Client: The target is the putative beta-lactamase-inhibitor-like PepSY-like domain-containing protein from Sphingobacterium.

Target sequence: MWILVNSFQQKFPKAKKVDWELKGNVYEAEFETDLFGIDQEVWFQHNGKLLRYKTEINIRELPKSVLNRVKRDFPGYRIEDAKKITAEQKVSYAFEVKSRKEEWKLVLDSEGNVLTKVRD

Starting minibinder: MDEPMTVRLTMDFRTGMASFDFLDRAGQPVRIRMPFRPESAEAYVERLRERFPPELLRGLSAAPESILRFPRRSDGERVVDAFMRIVEEDLQ

Structure prediction before any mutation:
Amino acid sequence: MWILVNSFQQKFPKAKKVDWELKGNVYEAEFETDLFGIDQEVWFQHNGKLLRYKTEINIRELPKSVLNRVKRDFPGYRIEDAKKITAEQKVSYAFEVKSRKEEWKLVLDSEGNVLTKVRD
Amino acid sequence: MDEPMTVRLTMDFRTGMASFDFLDRAGQPVRIRMPFRPESAEAYVERLRERFPPELLRGLSAAPESILRFPRRSDGERVVDAFMRIVEEDLQ
Repeated sequence: MWILVNSFQQKFPKAKKVDWELKGNVYEAEFETDLFGIDQEVWFQHNGKLLRYKTEINIRELPKSVLNRVKRDFPGYRIEDAKKITAEQKVSYAFEVKSRKEEWKLVLDSEGNVLTKVRD
Repeated sequence: MDEPMTVRLTMDFRTGMASFDFLDRAGQPVRIRMPFRPESAEAYVERLRERFPPELLRGLSAAPESILRFPRRSDGERVVDAFMRIVEEDLQ
């Protein structure tokens, strides 16, 4: 465990309110940065390998390919809670699309392909 | 350079979740949470007492809260790591 805490401090020296949780063989850390209070989550193996990290992003940071797909498939819906997910050099984007009648949780890749689609 | 360290150990016997709360080298709060078996809490404490001198484990008990004060951060890190490994072995 302490090898991970020290490695984390070196990689994220401005992290605040770090909360670690052991989930099976994986350590999850949730933390904030001090500029905008942006929530971030990282997952490590016991050996210190970074498996995945997930950060809140502004909707304007979504790729045009993702925005175009949402415009096409969910016209007039509002996008909320956008996050960027990086795992082993692959990037995906998770967010919600909402209307007055329904909500969907979506994950798309950087090219706008739908990876998951779940109704709330 | 090995400054004092205080660790708050909380064991929630209803939920089976334990946490360690302390300050990092920059003075920022850190929390480490893990599941544990409530019925094994006394065994965890006893196994720690087998590994460390009693003066390092002042305040440690199988109670909902233990406040551990270490003169050296390295000792506190070693004790917390050992506790977590003991619990991980029990959960397997």

Consultant: Every structure and effect described here comes from computational prediction, not measurement.

Client: What happens with I32A, R33N and E88H in the binder?

Consultant: That mutant is a far poorer predicted binder, so the start remains our working design. On binder strand 3, I32 rests against target M1 and W20, while R33 forms salt bridges with target D19 and E21. On helix 2, E88 hydrogen-bonds to target Y27. The mutant cannot be placed reliably. Lost hydrophobic bulk and charge pairing may both matter, but their effects aren't separated.

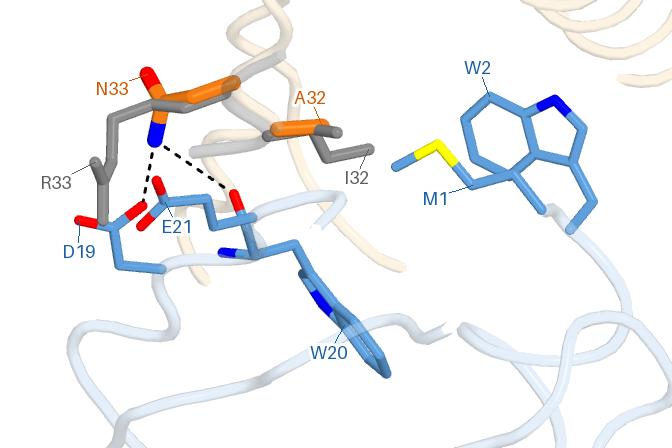
Binder R33N and I32A, with old side chains gray, new ones orange, and target M1, W2, D19, W20 and E21 blue. Each close-up shows one of several predicted models, with close polar atoms joined by dashes; the discussion ignores those that don't recur across predictions.

Client: And R31Q alone?

Consultant: It is a poorer predicted binder and is dropped. Binder R31, on strand 3, pairs its backbone with target V18 and W20 and lies against D19. Glutamine removes a positive charge beside that acid, which might matter, but the mutant's position is too uncertain to tell.

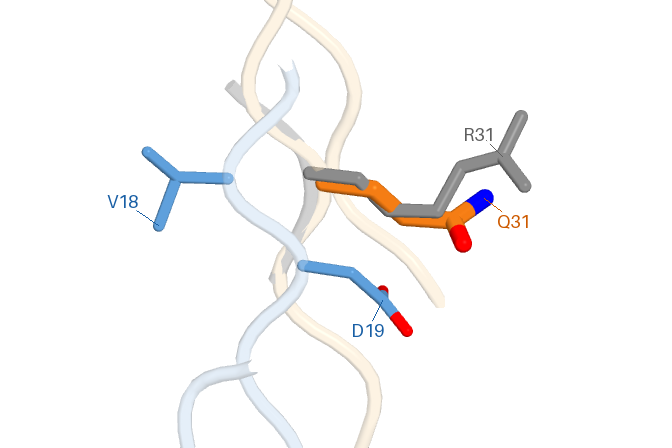
Binder R31Q beside target V18 and D19.

Client: How about Q28M, I32E and E88H?

Consultant: They make a much poorer predicted binder, with no dependable placement, and we keep the start. Binder Q28, on strand 3, originally touches target K16. Putting a charge at 32, against the target's nonpolar M1 and W20, looks costly, though the other substitutions could contribute.

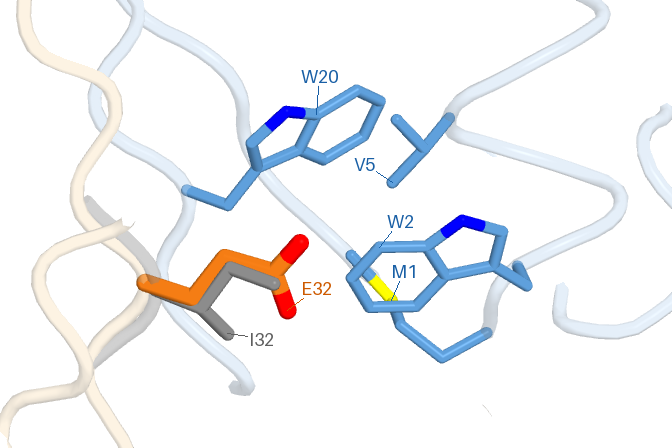
Binder I32E, overlaid on the earlier design's pose, with target M1, W2, V5 and W20.

Client: What do Q28E and I32M do?

Consultant: This mutant is a better predicted binder and becomes the working design. Binder E28 keeps the contact with target K16 and adds a salt bridge to it. M32 lies against target M1 and W20 as isoleucine did, keeping that spot hydrophobic. The charge pair is a plausible reason for the gain, but the substitutions arrive together.

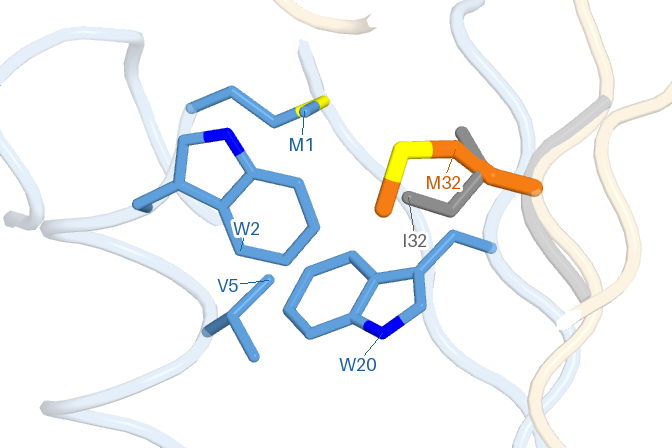
Binder I32M among target M1, W2, V5 and W20.

Client: What about R31Y on that background?

Consultant: The result is a poorer predicted binder, so arginine stays. Tyrosine preserves the backbone bonds to target V18 and W20 and the contact with D19. Binder D81 and E88 even gain hydrogen bonds to the target, so the contacts don't explain the decline.

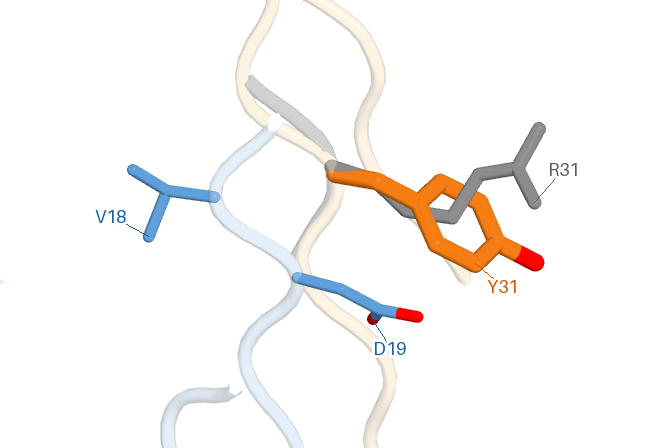
Binder R31Y near target V18 and D19.

Client: And R33V with D81T?

Consultant: A far poorer predicted binder results, and neither is kept. Valine cannot reproduce R33's salt bridges to target D19 and E21, while threonine alters a helix 2 residue that touches target M1 and W2. Without a trustworthy model of the complex, blaming the lost charge pairs remains an inference.

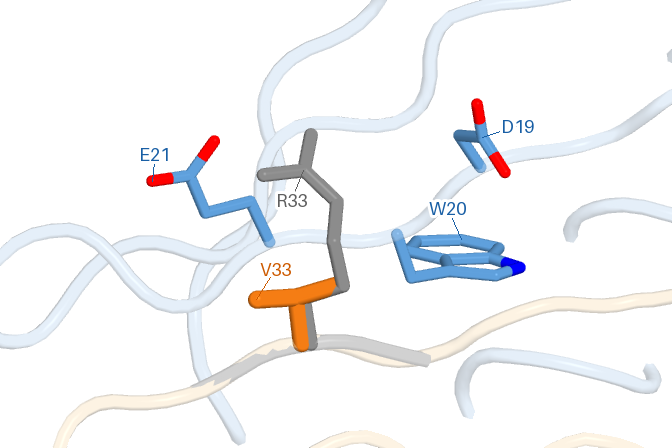
Binder R33V opposite target D19, W20 and E21.

Client: How do E28Q, M32I and E88L fare?

Consultant: They give a poorer predicted binder and are set aside. The reversions remove the salt bridge to target K16 and the contact with target M1. Binder L88 still meets target L22, but its side chain cannot hydrogen-bond to Y27. Any of these losses could contribute.

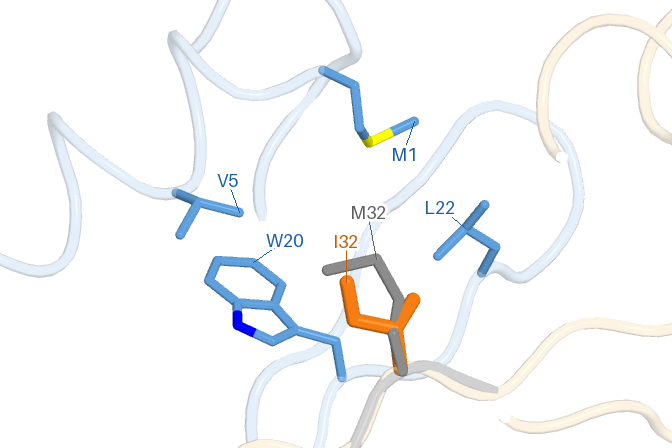
Binder M32I with target M1, V5, W20 and L22.

Client: What does V30H do?

Consultant: It makes a better predicted binder and joins the working design. On strand 3, valine only grazes target V18 and W20. Histidine settles against both, reaches target F8 and hydrogen-bonds to W20. Its larger, polar ring probably fills space that valine leaves open. Elsewhere, binder M5, F22 and M32 gain contacts with target W2, V5 and Y27, respectively.

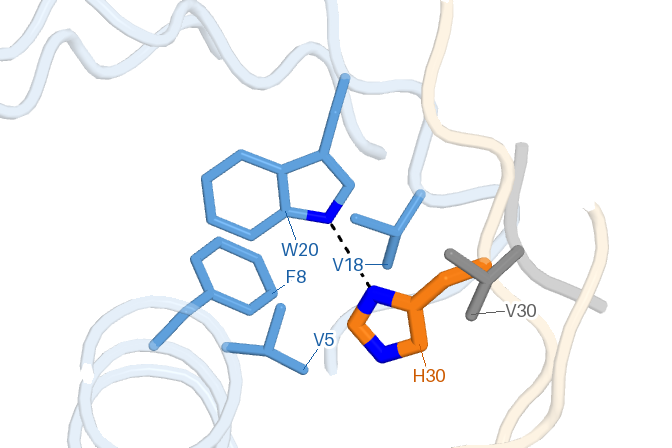
Binder V30H amid target V5, F8, V18 and W20.

Client: And V80I?

Consultant: Predicted binding is about the same, so valine stays. Either side chain on helix 2 leans against target W2, and the extra carbon finds no new partner.

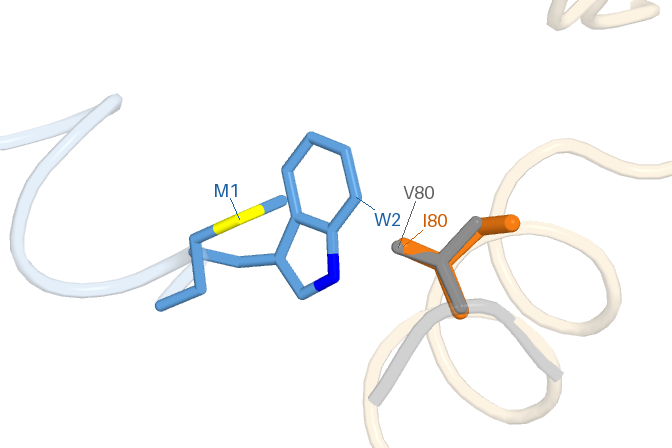
Binder V80I beside target M1 and W2.

Client: What about A26S?

Consultant: This is a comparable predicted binder, and it isn't adopted. In this binder loop, alanine and serine alike only brush target Q9, with no hydrogen bond to it from the added hydroxyl.

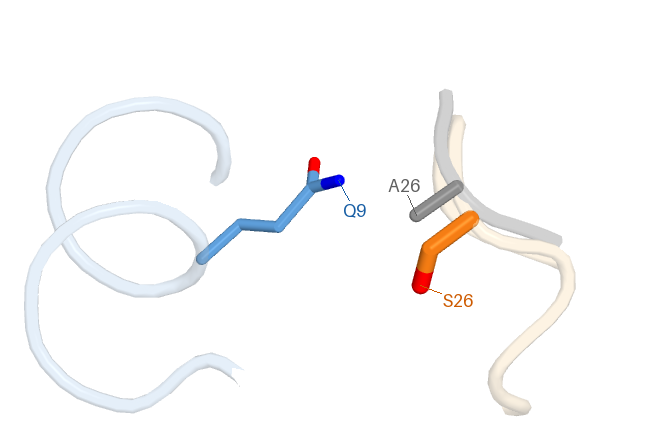
Binder A26S near target Q9.

Client: And A26N at the same position?

Consultant: Predicted binding again hardly changes, leaving alanine in place. The longer amide side chain still makes only marginal contact with target Q9.

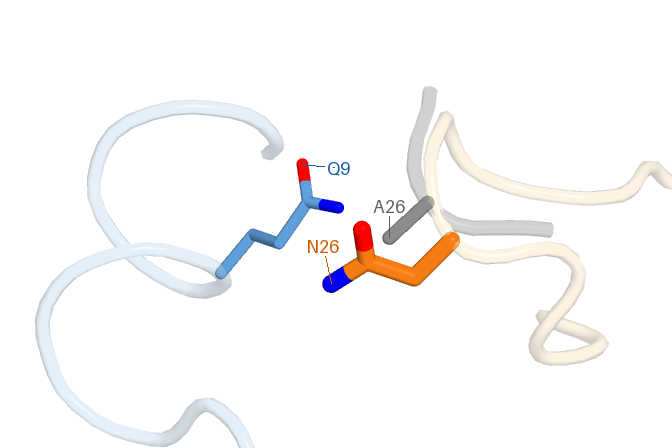
Binder A26N near target Q9.

Client: What if A26S, R31Y and V80I are combined?

Consultant: Together they make a better predicted binder, and all three enter the working design. Binder S26 now hydrogen-bonds to target Q9, Y31 keeps the backbone pairing, and I80 stays against target W2. Binder P29 gains a backbone bond to target V18, and P35 meets target L22, although R33 loses its salt bridge to target D19. Singly, these substitutions were neutral or, for R31Y on an earlier background, unfavorable. The gain may reflect a joint adjustment of the fit.

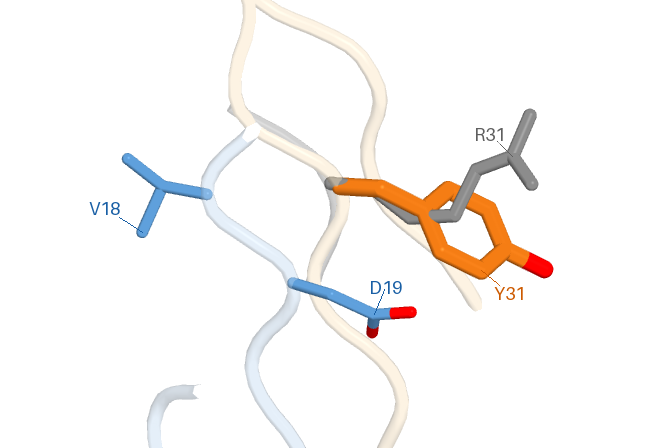
Binder R31Y alongside target V18 and D19.

Client: How about D24N, Y31Q and E88H?

Consultant: That mutant is a poorer predicted binder and isn't retained. On binder strand 2, N24 adds a hydrogen bond to target Q9, while Q31 preserves the backbone pairing. H88 gives up glutamate's hydrogen bonds to target Y27 and H46 and makes one to N25. That may be a bad trade, but it isn't isolated here.

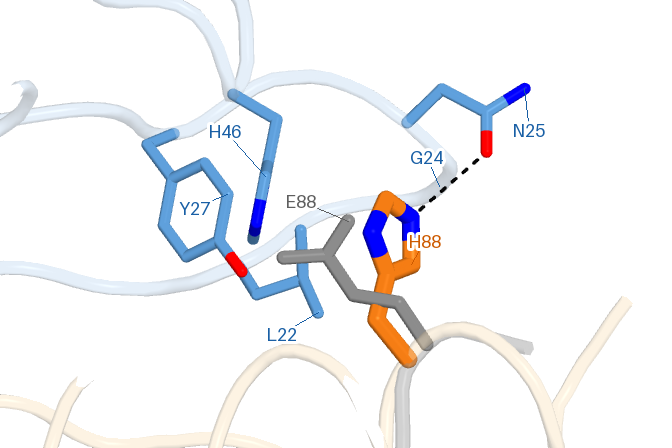
Binder E88H with target L22, N25, Y27 and H46.

Client: What happens with E28A?

Consultant: Alanine gives a poorer predicted binder, so E28 stays. Glutamate forms a salt bridge with target K16 and a hydrogen bond to the backbone of target K17, whereas alanine scarcely reaches A15 and K16. This single substitution supports a role for glutamate's charge, reach or both.

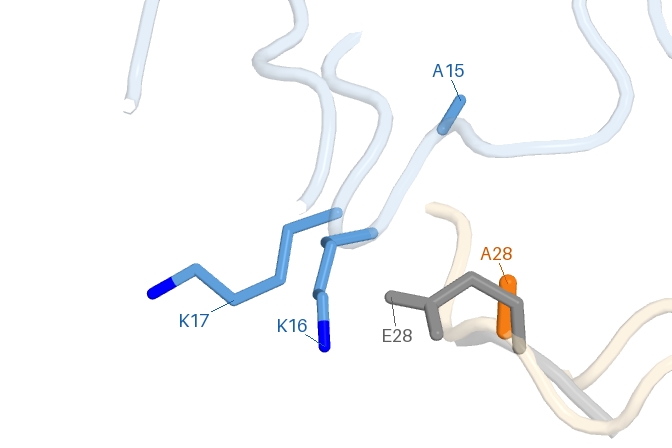
Binder E28A beside target A15, K16 and K17.

Client: And H30V, Y31R and I80V?

Consultant: These reversions produce a much poorer predicted binder and are discarded. Binder V30 loses histidine's close fit with target F8, V18 and W20, along with the hydrogen bond. R31 and V80 keep the main contacts at their positions. The earlier gain from V30H points to histidine's loss as a likely contributor.

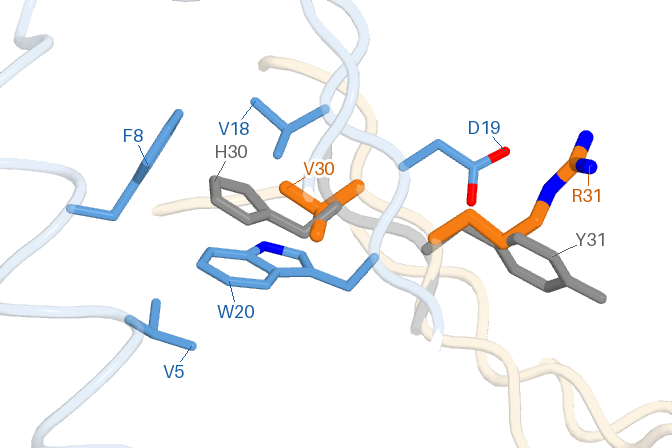
Binder Y31R and H30V with target F8, V18, D19 and W20.

Client: What do R25D and M84W do?

Consultant: The mutant is a far poorer predicted binder, so the working design stands. Binder loop residue 25 gains a hydrogen bond to target Q9. On helix 2, M84 nestles against target W2, Y27 and H46, while tryptophan meets M1, L22 and Y27. Binder F22, M32 and P35 each lose a contact. The bulky ring may shift the interface, though the charge reversal could also matter.

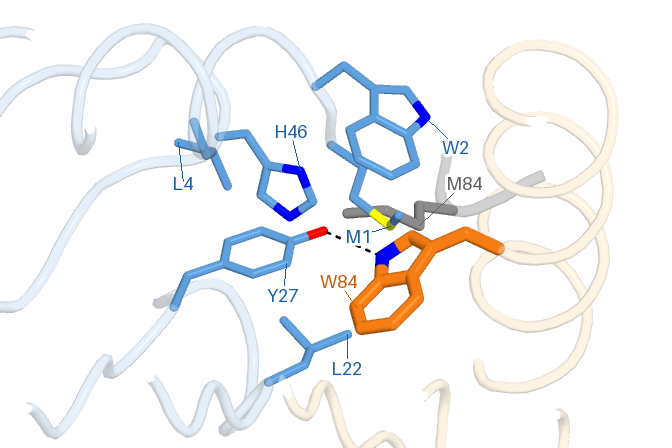
Binder M84W among target M1, W2, L22, Y27 and H46.

Client: How does D24N fare with R85A?

Consultant: The pair yields a much poorer predicted binder and is rejected. Binder N24 trades packing against target Q9 for a hydrogen bond. On helix 2, R85 touches and hydrogen-bonds to target H46, while alanine makes no lasting contact. Binder P29's backbone bond to target V18 also disappears. Losing arginine may hurt, but both mutants containing D24N fare badly, so neither substitution is cleared.

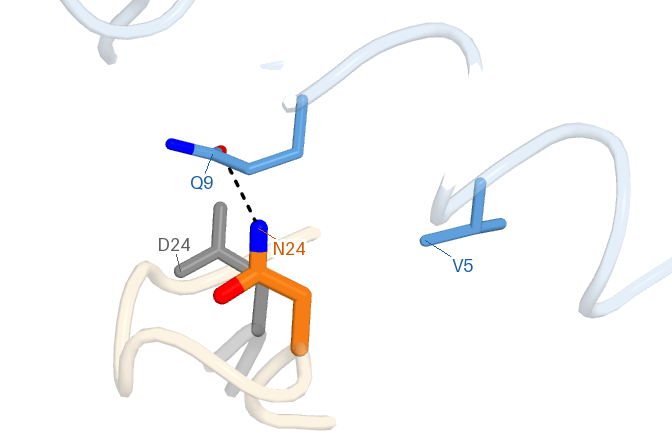
Binder D24N near target V5 and Q9.

Client: And E28D with M34Q?

Consultant: This is a far poorer predicted binder, and neither carries forward. The shorter D28 keeps the salt bridge to target K16 but loses the packing there and the bond to K17's backbone. On strand 3, Q34 still touches target L22, now setting a polar amide against a hydrophobic side chain. Either change could be costly.

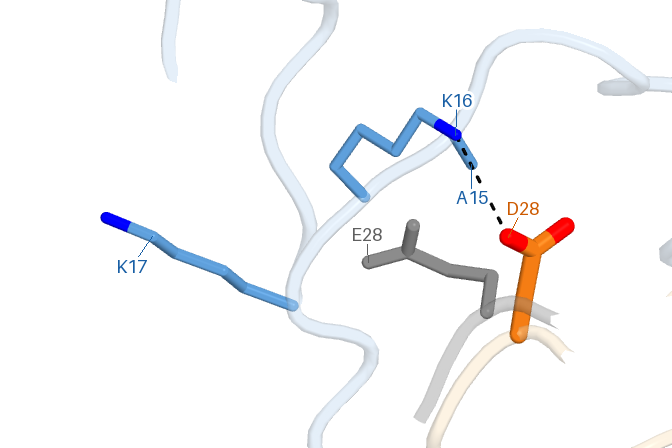
Binder E28D beside target A15, K16 and K17.

Client: Which design is best overall?

Consultant: The working design, carrying A26S, Q28E, V30H, R31Y, I32M and V80I. It is a far better predicted binder than the start, with a confidently modelled interface.

Final sequence: MDEPMTVRLTMDFRTGMASFDFLDRSGEPHYMRMPFRPESAEAYVERLRERFPPELLRGLSAAPESILRFPRRSDGERVIDAFMRIVEEDLQ

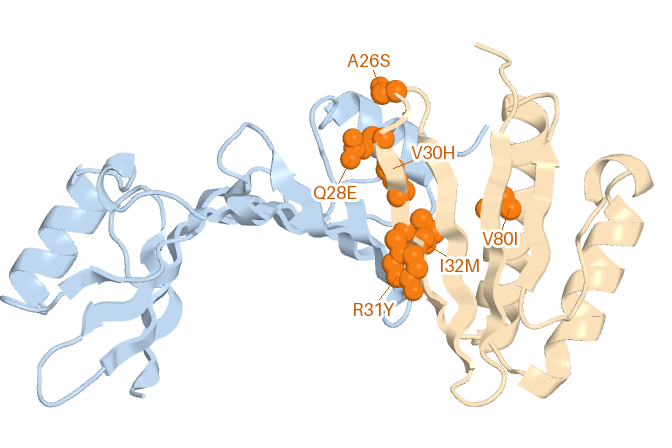
The final complex, with the target pale blue, the binder pale orange and side chains that differ from the start as orange spheres.

Client: So what does this target want from a binder?

Consultant: The predictions favor a strand whose backbone, at binder positions 29, 31 and 33, pairs with target V18, W20 and L22. The clearest side-chain preferences are glutamate at 28, reaching target K16 and K17, and histidine at 30, against target F8, V18 and W20. Combined substitutions suggest hydrophobic residues at 32 and 34, facing target W20 and L22, and arginine at 33 for target E21.

On the binder's helix 2, the favored design sets nonpolar I80 and M84 against target W2, with hydrogen bonds from R85 to target H46 and from E88 to target Y27 and H46. Binder S26, Y31 and I80 show a benefit only as a group.

The predictions argue against shortening binder residue 28 or putting glutamine at 31. Less certainly, they disfavor a tiny or charged residue at 32, a bulky ring at 84, and removing the charged side chains at 33, 85 or 88.